Nanobody design against a Flavobacteriia carboxypeptidase regulatory-like domain

The target is a carboxypeptidase regulatory-like domain-containing protein from Flavobacteriia bacterium 40-80.

Target sequence: MKSSNKYILFVLVFVVAFFTGCKPKKDTVAKIYVYNNTNKVIPECRVVLWGKASPDGKGQENVVIYETAYTNSAGEAVFYFSELYQKGMAGVAILNIEAKKGNYNGSGIIKVEEEITNEATVYIAP

Starting nanobody, numbered sequentially: QVQLQESGGGLVQAGGSLRLSCTTSGLTSDIPIVSWFRQAPGEEREFVGAIIWTVDLTDYADSVKGRFTISRDNAKNTFYLQMNSLKTEDTAVYYCAAGRSSLVRYPEEYDYWGQGTQVTVSS

The predicted pose of the binder on its target:
């Protein structure tokens, strides 16, 4: 049992050192809150984020974004950008927000930074 | 059902211009992306450019920036690829494609494809 304890401790130290030396990437998320002009949350609202991403280390405007999500019962539309950053989106992106439900619509902008939850609010009206 | 048909290909001398058309049917706003790809013999299909036609946003491969322009006829279901300052390297079969994924440069993200039109640029 003492020799297995030494191996267990050695393996644990090795595994911890390996993972602490290579931090896991956090998700890049955008949350869009949608309200009407009386500050009531709007569920089932179509939200589009679109624009061009900030350049990576070499190219200018090398990633085009057009992503769609619907707001949940709390009026939140959630967008996951981790795959786009893996395929060439890098750094900071300034994206347009379009929100629409029926004949109600609204617009805005959001700044998306890597590995954080980015937030913005949009108001819709006729 | 979405259908795409390319036209306008042909033979052109280097330095010349050519305009390709992509005539679409059944295209709706839930399929917001139309793109052009090209394929030379023995090569993989290469991204040329895309338009997100619902917001008129374009993206181009570095090899064609400043020479090629994608546009849309607002009154018709037709997209154009205007090709200027053509080079022999531009010789390929050109395809238009339609899809909904913002990964616009990746052919596997497109659901609908045309049959292709040949462009040949002679020296």
């Amino acid at each position: 049992m003492k020799s297995s304890n030494k191996y267990i401790l050695f393996v644990l130290v090795f595994v911890v050192a390996f993972f602490t030396g290579c931090k896991p990437k956090k998700d890049t998320v955008a949350k869009i809150y949608v309200y009407n002009n009386t500050n009531k949350v709007i569920p089932e609202c179509r939200v589009v984020l679109w624009g061009k991403a900030s350049p990576d280390g070499k190219g200018q405007e090398n990633v085009v974004i057009y992503e769609t999500a619907y707001t949940n019962s709390a009026g939140e539309a959630v967008f996951y950008f981790s795959e786009l950053y893996q395929k060439g989106m890098a750094g900071v992106a300034i994206l347009n927000i379009e929100a629409k439900k029926g004949n109600y619509n609204g617009s805005g902008i959001i700044k998306v930074e890597e590995e954080i939850t980015n937030e913005a609010t949009v108001y819709i009206a006729p | 059902q979405v259908q795409l048909q390319e036209s306008g290909g042909g033979l052109v001398q280097a330095g010349g211009s050519l305009r390709l058309s992509c005539t679409t049917s059944g295209l709706t706003s839930d399929i917001p992306i139309v793109s052009w790809f090209r394929q030379a013999p023995g090569e993989e299909r290469e991204f040329v450019g895309a338009i997100i036609w619902t917001v008129d946003l374009t993206d181009y491969a570095d090899s064609v920036k400043g020479r090629f322009t994608i546009s849309r006829d607002n009154a018709k279901n037709t997209f154009y690829l205007q090709m200027n300052s053509l080079k022999t390297e531009d010789t390929a079969v050109y395809y238009c494609a339609a899809g909904r994924s913002s990964l616009v440069r990746y052919p596997e993200e497109y659901d609908y494809w045309g049959q292709g039109t040949q462009v040949t640029v002679s020296s």

However plausible they seem, all structures and binding effects here are computed, not measured.

Q: With the starting nanobody as the template, does P32->N in CDR1 reduce predicted affinity?

A: Yes, it reduces it. P32 rests against Y66 on a target strand, whereas the asparagine design has no reliable docking position. Proline's compact, rigid ring probably suits this spot.

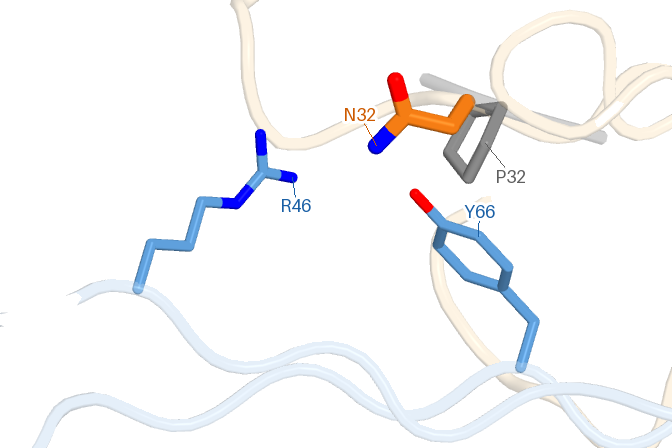
P32->N beside target R46 and Y66, with the old side chain gray, the new one orange and target residues blue. Throughout, dashed lines are the polar contacts of just the one model drawn; the discussion ignores those that don't recur across predictions.

Q: Is modelled binding impaired by Y106->R in CDR3?

A: No, it's roughly preserved. Arginine loses tyrosine's packing against target K87 but keeps the hydrogen bond to its backbone, so the ring seems dispensable. The template stays.

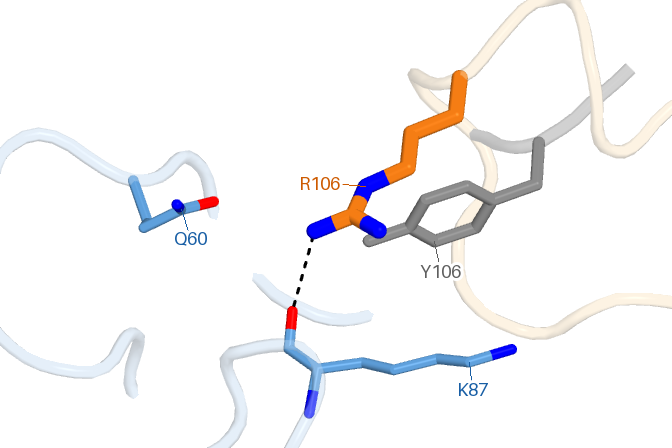
Y106->R with target Q60 and K87.

Q: Does R105->G in CDR3 favour or disfavour binding?

A: It disfavours predicted binding. R105 only grazes target N62, yet the glycine design cannot be placed with confidence. So faint a contact hardly explains this; glycine may loosen the loop.

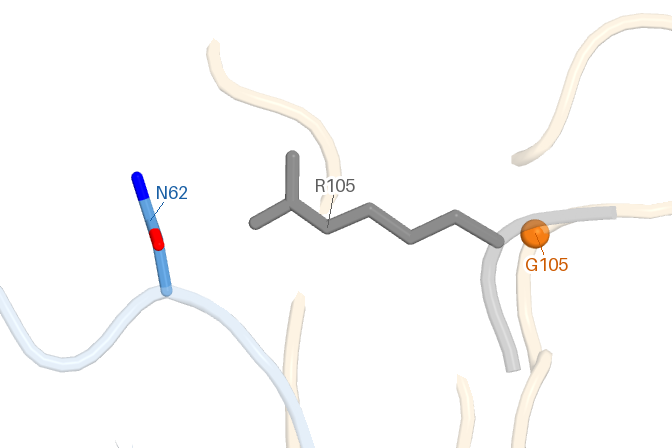
R105->G with target N62.

Q: Does the Y106->H design hold onto the target as well as the template?

A: Yes, about as well in the prediction, and the template stays. Histidine gives up the hydrogen bond and only brushes target K87, suggesting that even this bond matters little here.

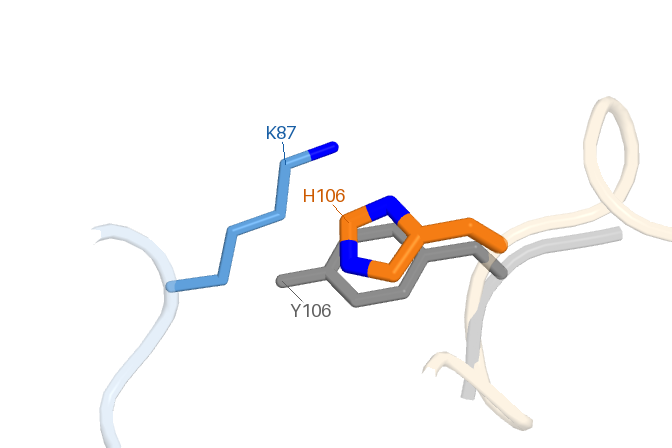
Y106->H with target K87.

Q: Do S29->T in CDR1, T58->L in CDR2 and S102->W in CDR3 together reduce affinity?

A: Yes, computed affinity falls, and docking becomes uncertain. In the template, S29 skims target R46, T58's backbone hydrogen-bonds to target K52, and S102 lies against target I65 while hydrogen-bonding to E67. Tryptophan may crowd that site, but no swap can be blamed individually.

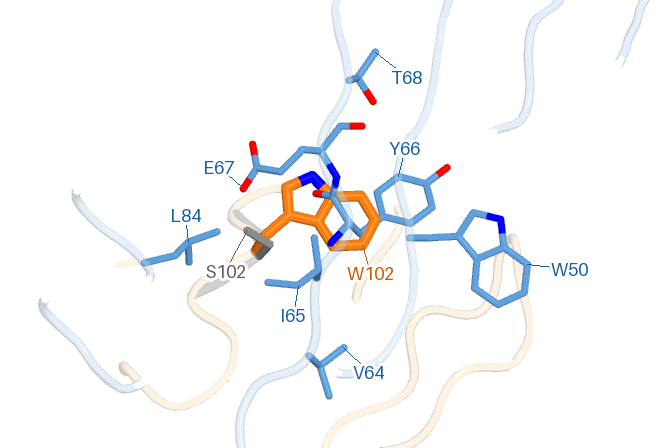
S102->W laid onto the template's pose, near target I65, Y66, E67 and L84.

Q: Is binding impaired by R105->S?

A: Yes, the model has it impaired. As with glycine, no dependable arrangement emerges. Losing a marginal contact with target N62 explains little, though very small residues seem unsuited here.

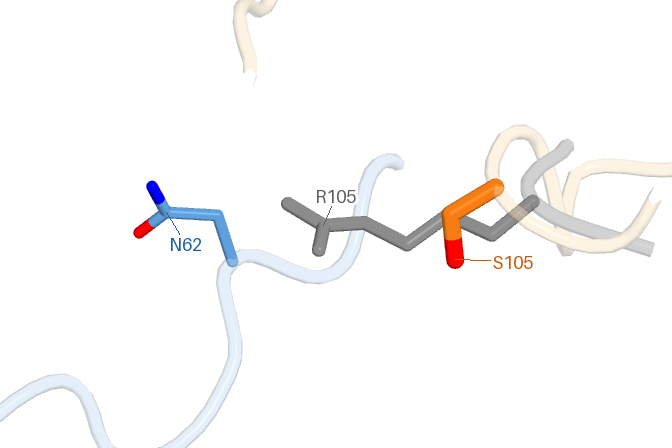
R105->S with target N62.

Q: Comment on whether V55->Y and L57->H in CDR2, together with R105->H, favour or disfavour binding.

A: They are predicted to disfavour it. In the template, V55 sits against target W50 and Y66, and L57 against target G51, K52 and V64. The new design has no convincing fit. Bulkier, more polar rings may disturb this largely hydrophobic patch, but the swaps' effects cannot be separated.

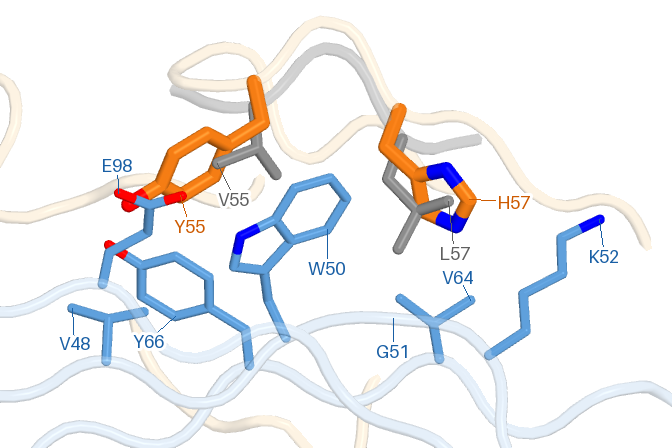
V55->Y and L57->H near target W50, K52, V64 and Y66.

Q: Does the design with D59->F in CDR2 still hold on as well?

A: No, it is expected to hold on less well. D59 touches target V64, while phenylalanine leaves the docking unresolved. Despite that hydrophobic neighbour, the ring may be too large.

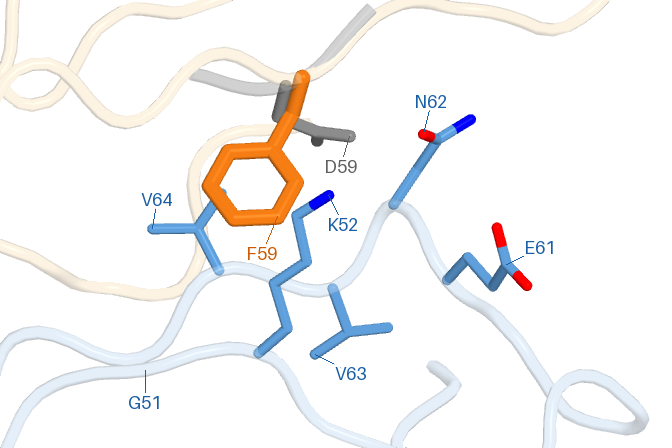
D59->F near target K52, N62 and V64.

Q: Does S29->E reduce the binder's affinity?

A: No, it raises predicted affinity. Serine scarcely reaches target R46, whereas the longer, negative glutamate forms a salt bridge with it, alongside a backbone hydrogen bond. This probably outweighs the loss of S102's packing on target I65. The design becomes the template.

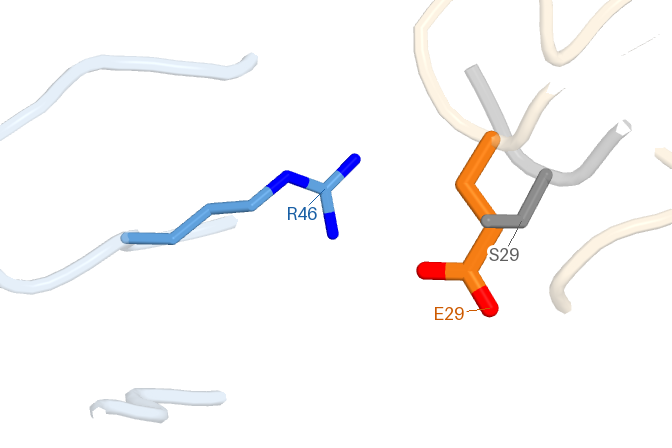
S29->E with target R46.

Q: Is binding impaired by T54->P in CDR2?

A: Not at all; modelled binding is enhanced. Proline drops threonine's hydrogen bond to target Y66 but still leans on that residue, and S102 regains target I65. Nonpolar contact appears sufficient here. P54 joins E29 in the template.

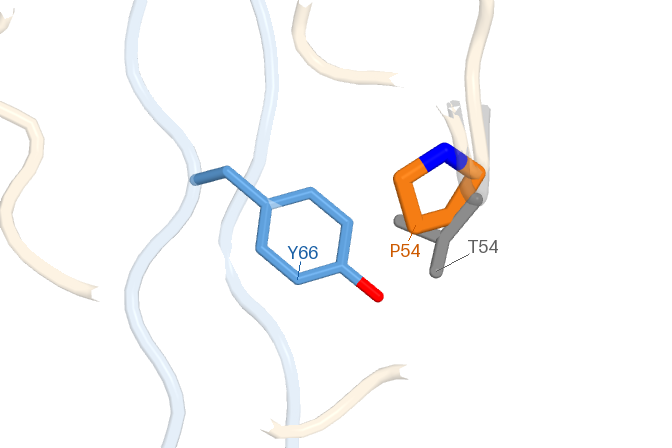
T54->P with target Y66.

Q: Does P32->F favour or disfavour binding?

A: It strongly disfavours computed binding. Proline's contact with target Y66 gives way to a complex with no trustworthy placement. Since asparagine also fares worse, proline's shape probably counts for more than hydrophobicity alone.

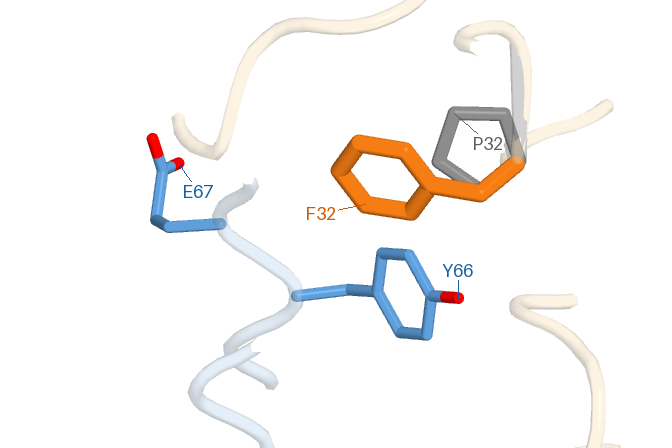
P32->F laid onto the template's pose, beside target Y66 and E67.

Q: Does the design with L103->R in CDR3 keep the template's hold?

A: No, its predicted hold is weaker. Leucine nestles against target E83, L84 and K87, while arginine puts a positive charge near K87, probably causing repulsion. The binder's D30 also loses a salt bridge to target R46.

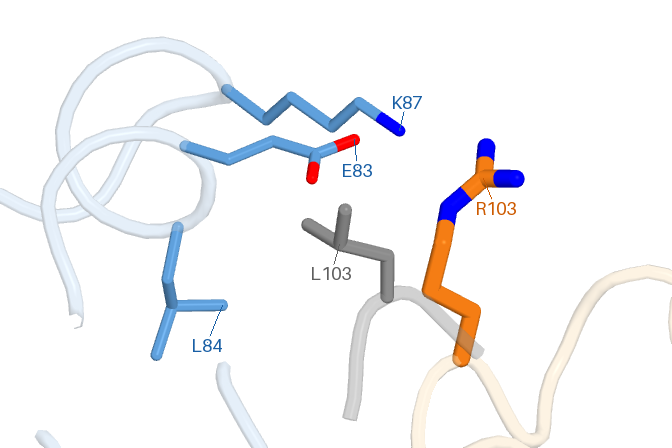
L103->R with target E83, L84 and K87.

Q: Does R105->E reduce affinity?

A: Yes, predicted affinity drops sharply. In this template arginine just brushes target Q60; glutamate makes no lasting contact. Elsewhere, L57 trades target W50 for V64, and S102 loses a backbone hydrogen bond to target E67. Charge reversal may unsettle the loop, though the contacts leave the size of the drop unexplained.

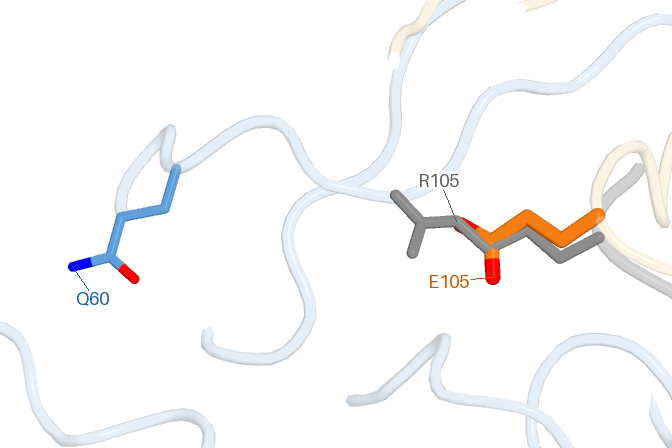
R105->E with target Q60.

Q: Is binding impaired by R105->H on its own?

A: No, it's about preserved in the model, and the template stays. Histidine settles against target Q60, which arginine only skims, so arginine itself is not required. L57 again trades target W50 for V64, making that exchange an unlikely cause of glutamate's result.

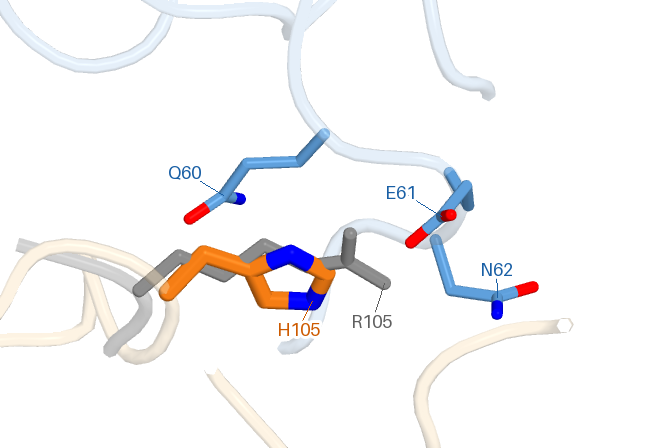
R105->H with target Q60, E61 and N62.

Q: Comment on whether S102->D favours or disfavours binding.

A: It is predicted to disfavour it heavily. Serine hydrogen-bonds to target E67 and Y66's backbone. Aspartate keeps the Y66 bond but loses those to E67, placing like charges side by side, the likely problem. D30's salt bridge to target R46 also disappears.

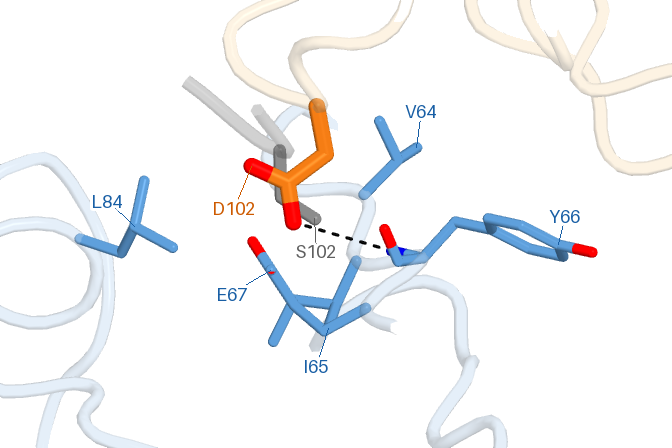
S102->D near target I65, Y66, E67 and L84.

Q: Does the R105->V design still hold on as well?

A: Yes, and even better by prediction. The binder shifts, and valine lies against target N62 in place of arginine's faint touch on Q60. Framework F47 also reaches target N62, and T58's backbone bonds to target K52, although D30 loses its salt bridge. Valine's compact, branched side chain may permit this new seating. V105 enters the template.

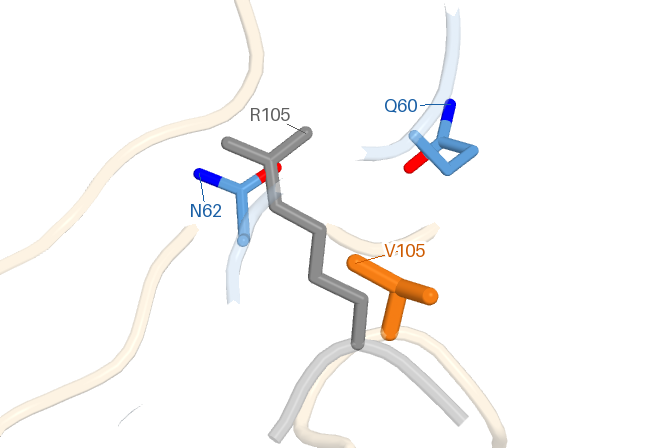
R105->V with target Q60 and N62, the old binder laid onto the new pose.

Q: Does T58->R reduce affinity?

A: Yes, it lowers computed affinity. Threonine's backbone hydrogen bond to target K52 dwindles to a glancing contact with arginine. The side chain may influence how this stretch of backbone sits.

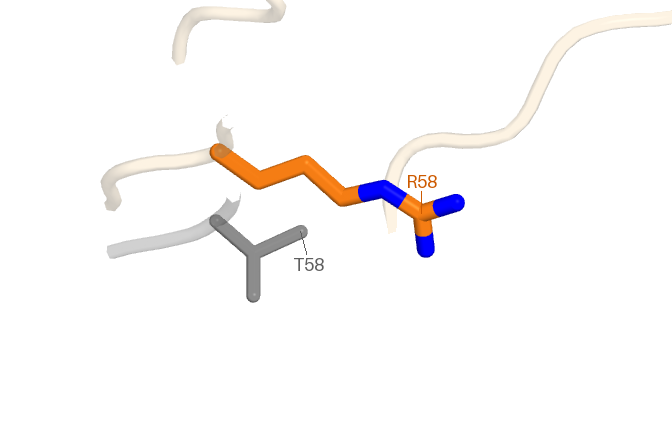
T58->R, with no target residue close enough to draw.

Q: Is binding impaired by P54->I, L103->M and Y106->R together?

A: Not at all; predicted binding is enhanced. Isoleucine keeps proline's contact with target Y66. Flexible methionine retains leucine's contacts with target L84 and K87 and extends to E61, V63 and G88. Y106 has no stable partner in this template, whereas arginine forms a salt bridge with target E61 and hydrogen-bonds to K87's backbone. The binder's E109 also pairs with target K87. No swap earns sole credit, and Y106->R alone is neutral on the starting template. All are kept.

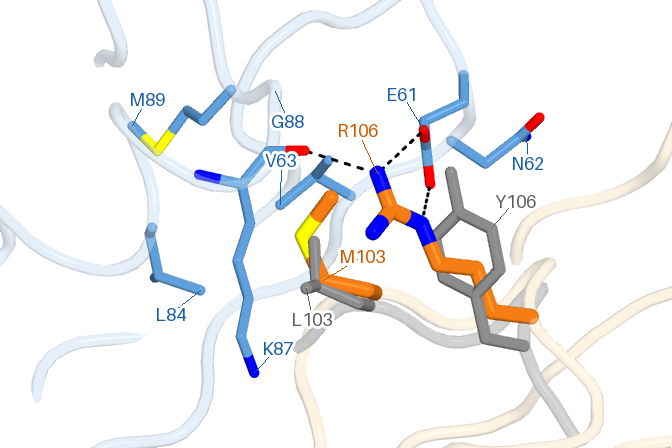
L103->M and Y106->R near target E61, V63, L84, K87 and G88.

The best design overall carries S29->E, T54->I, L103->M, R105->V and Y106->R. It is predicted to bind far better than the start, with a confidently modelled interface.

Final sequence: QVQLQESGGGLVQAGGSLRLSCTTSGLTEDIPIVSWFRQAPGEEREFVGAIIWIVDLTDYADSVKGRFTISRDNAKNTFYLQMNSLKTEDTAVYYCAAGRSSMVVRPEEYDYWGQGTQVTVSS

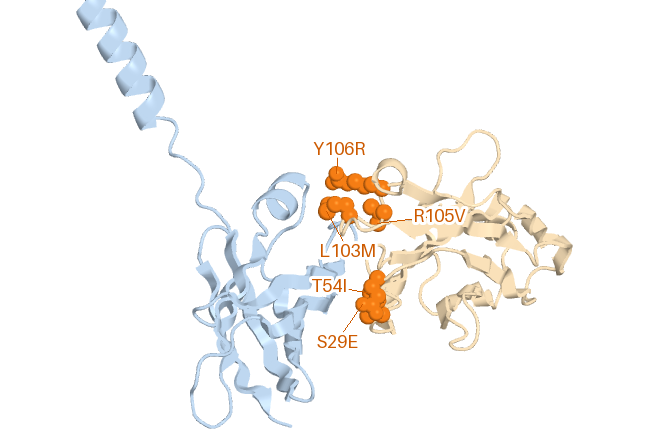
The final complex, with the target pale blue, the binder pale orange and side chains that differ from the start as orange spheres.

For this target, the predictions favour nonpolar cover over its strand residues W50, V64 and Y66, supplied by binder P32, I33, I52, V55, L57 and proline or isoleucine at 54. Nearby, T58's backbone bonds to target K52, and D59 pairs with that lysine.

In CDR3, they favour small, neutral S102, finally bonded to target V64's backbone, leucine or methionine at 103 against the target's helical L84 and K87, and valine at 105 against its loop residue N62. Complementary charges complete the modelled interface: binder E29 with target R46, R106 with E61, and E109 with K87.

The predictions argue against like charges, as with aspartate at 102 beside target E67 or arginine at 103 beside target K87. They also disfavour asparagine or phenylalanine at 32, arginine at 58, phenylalanine at 59, and glycine, serine or glutamate at 105.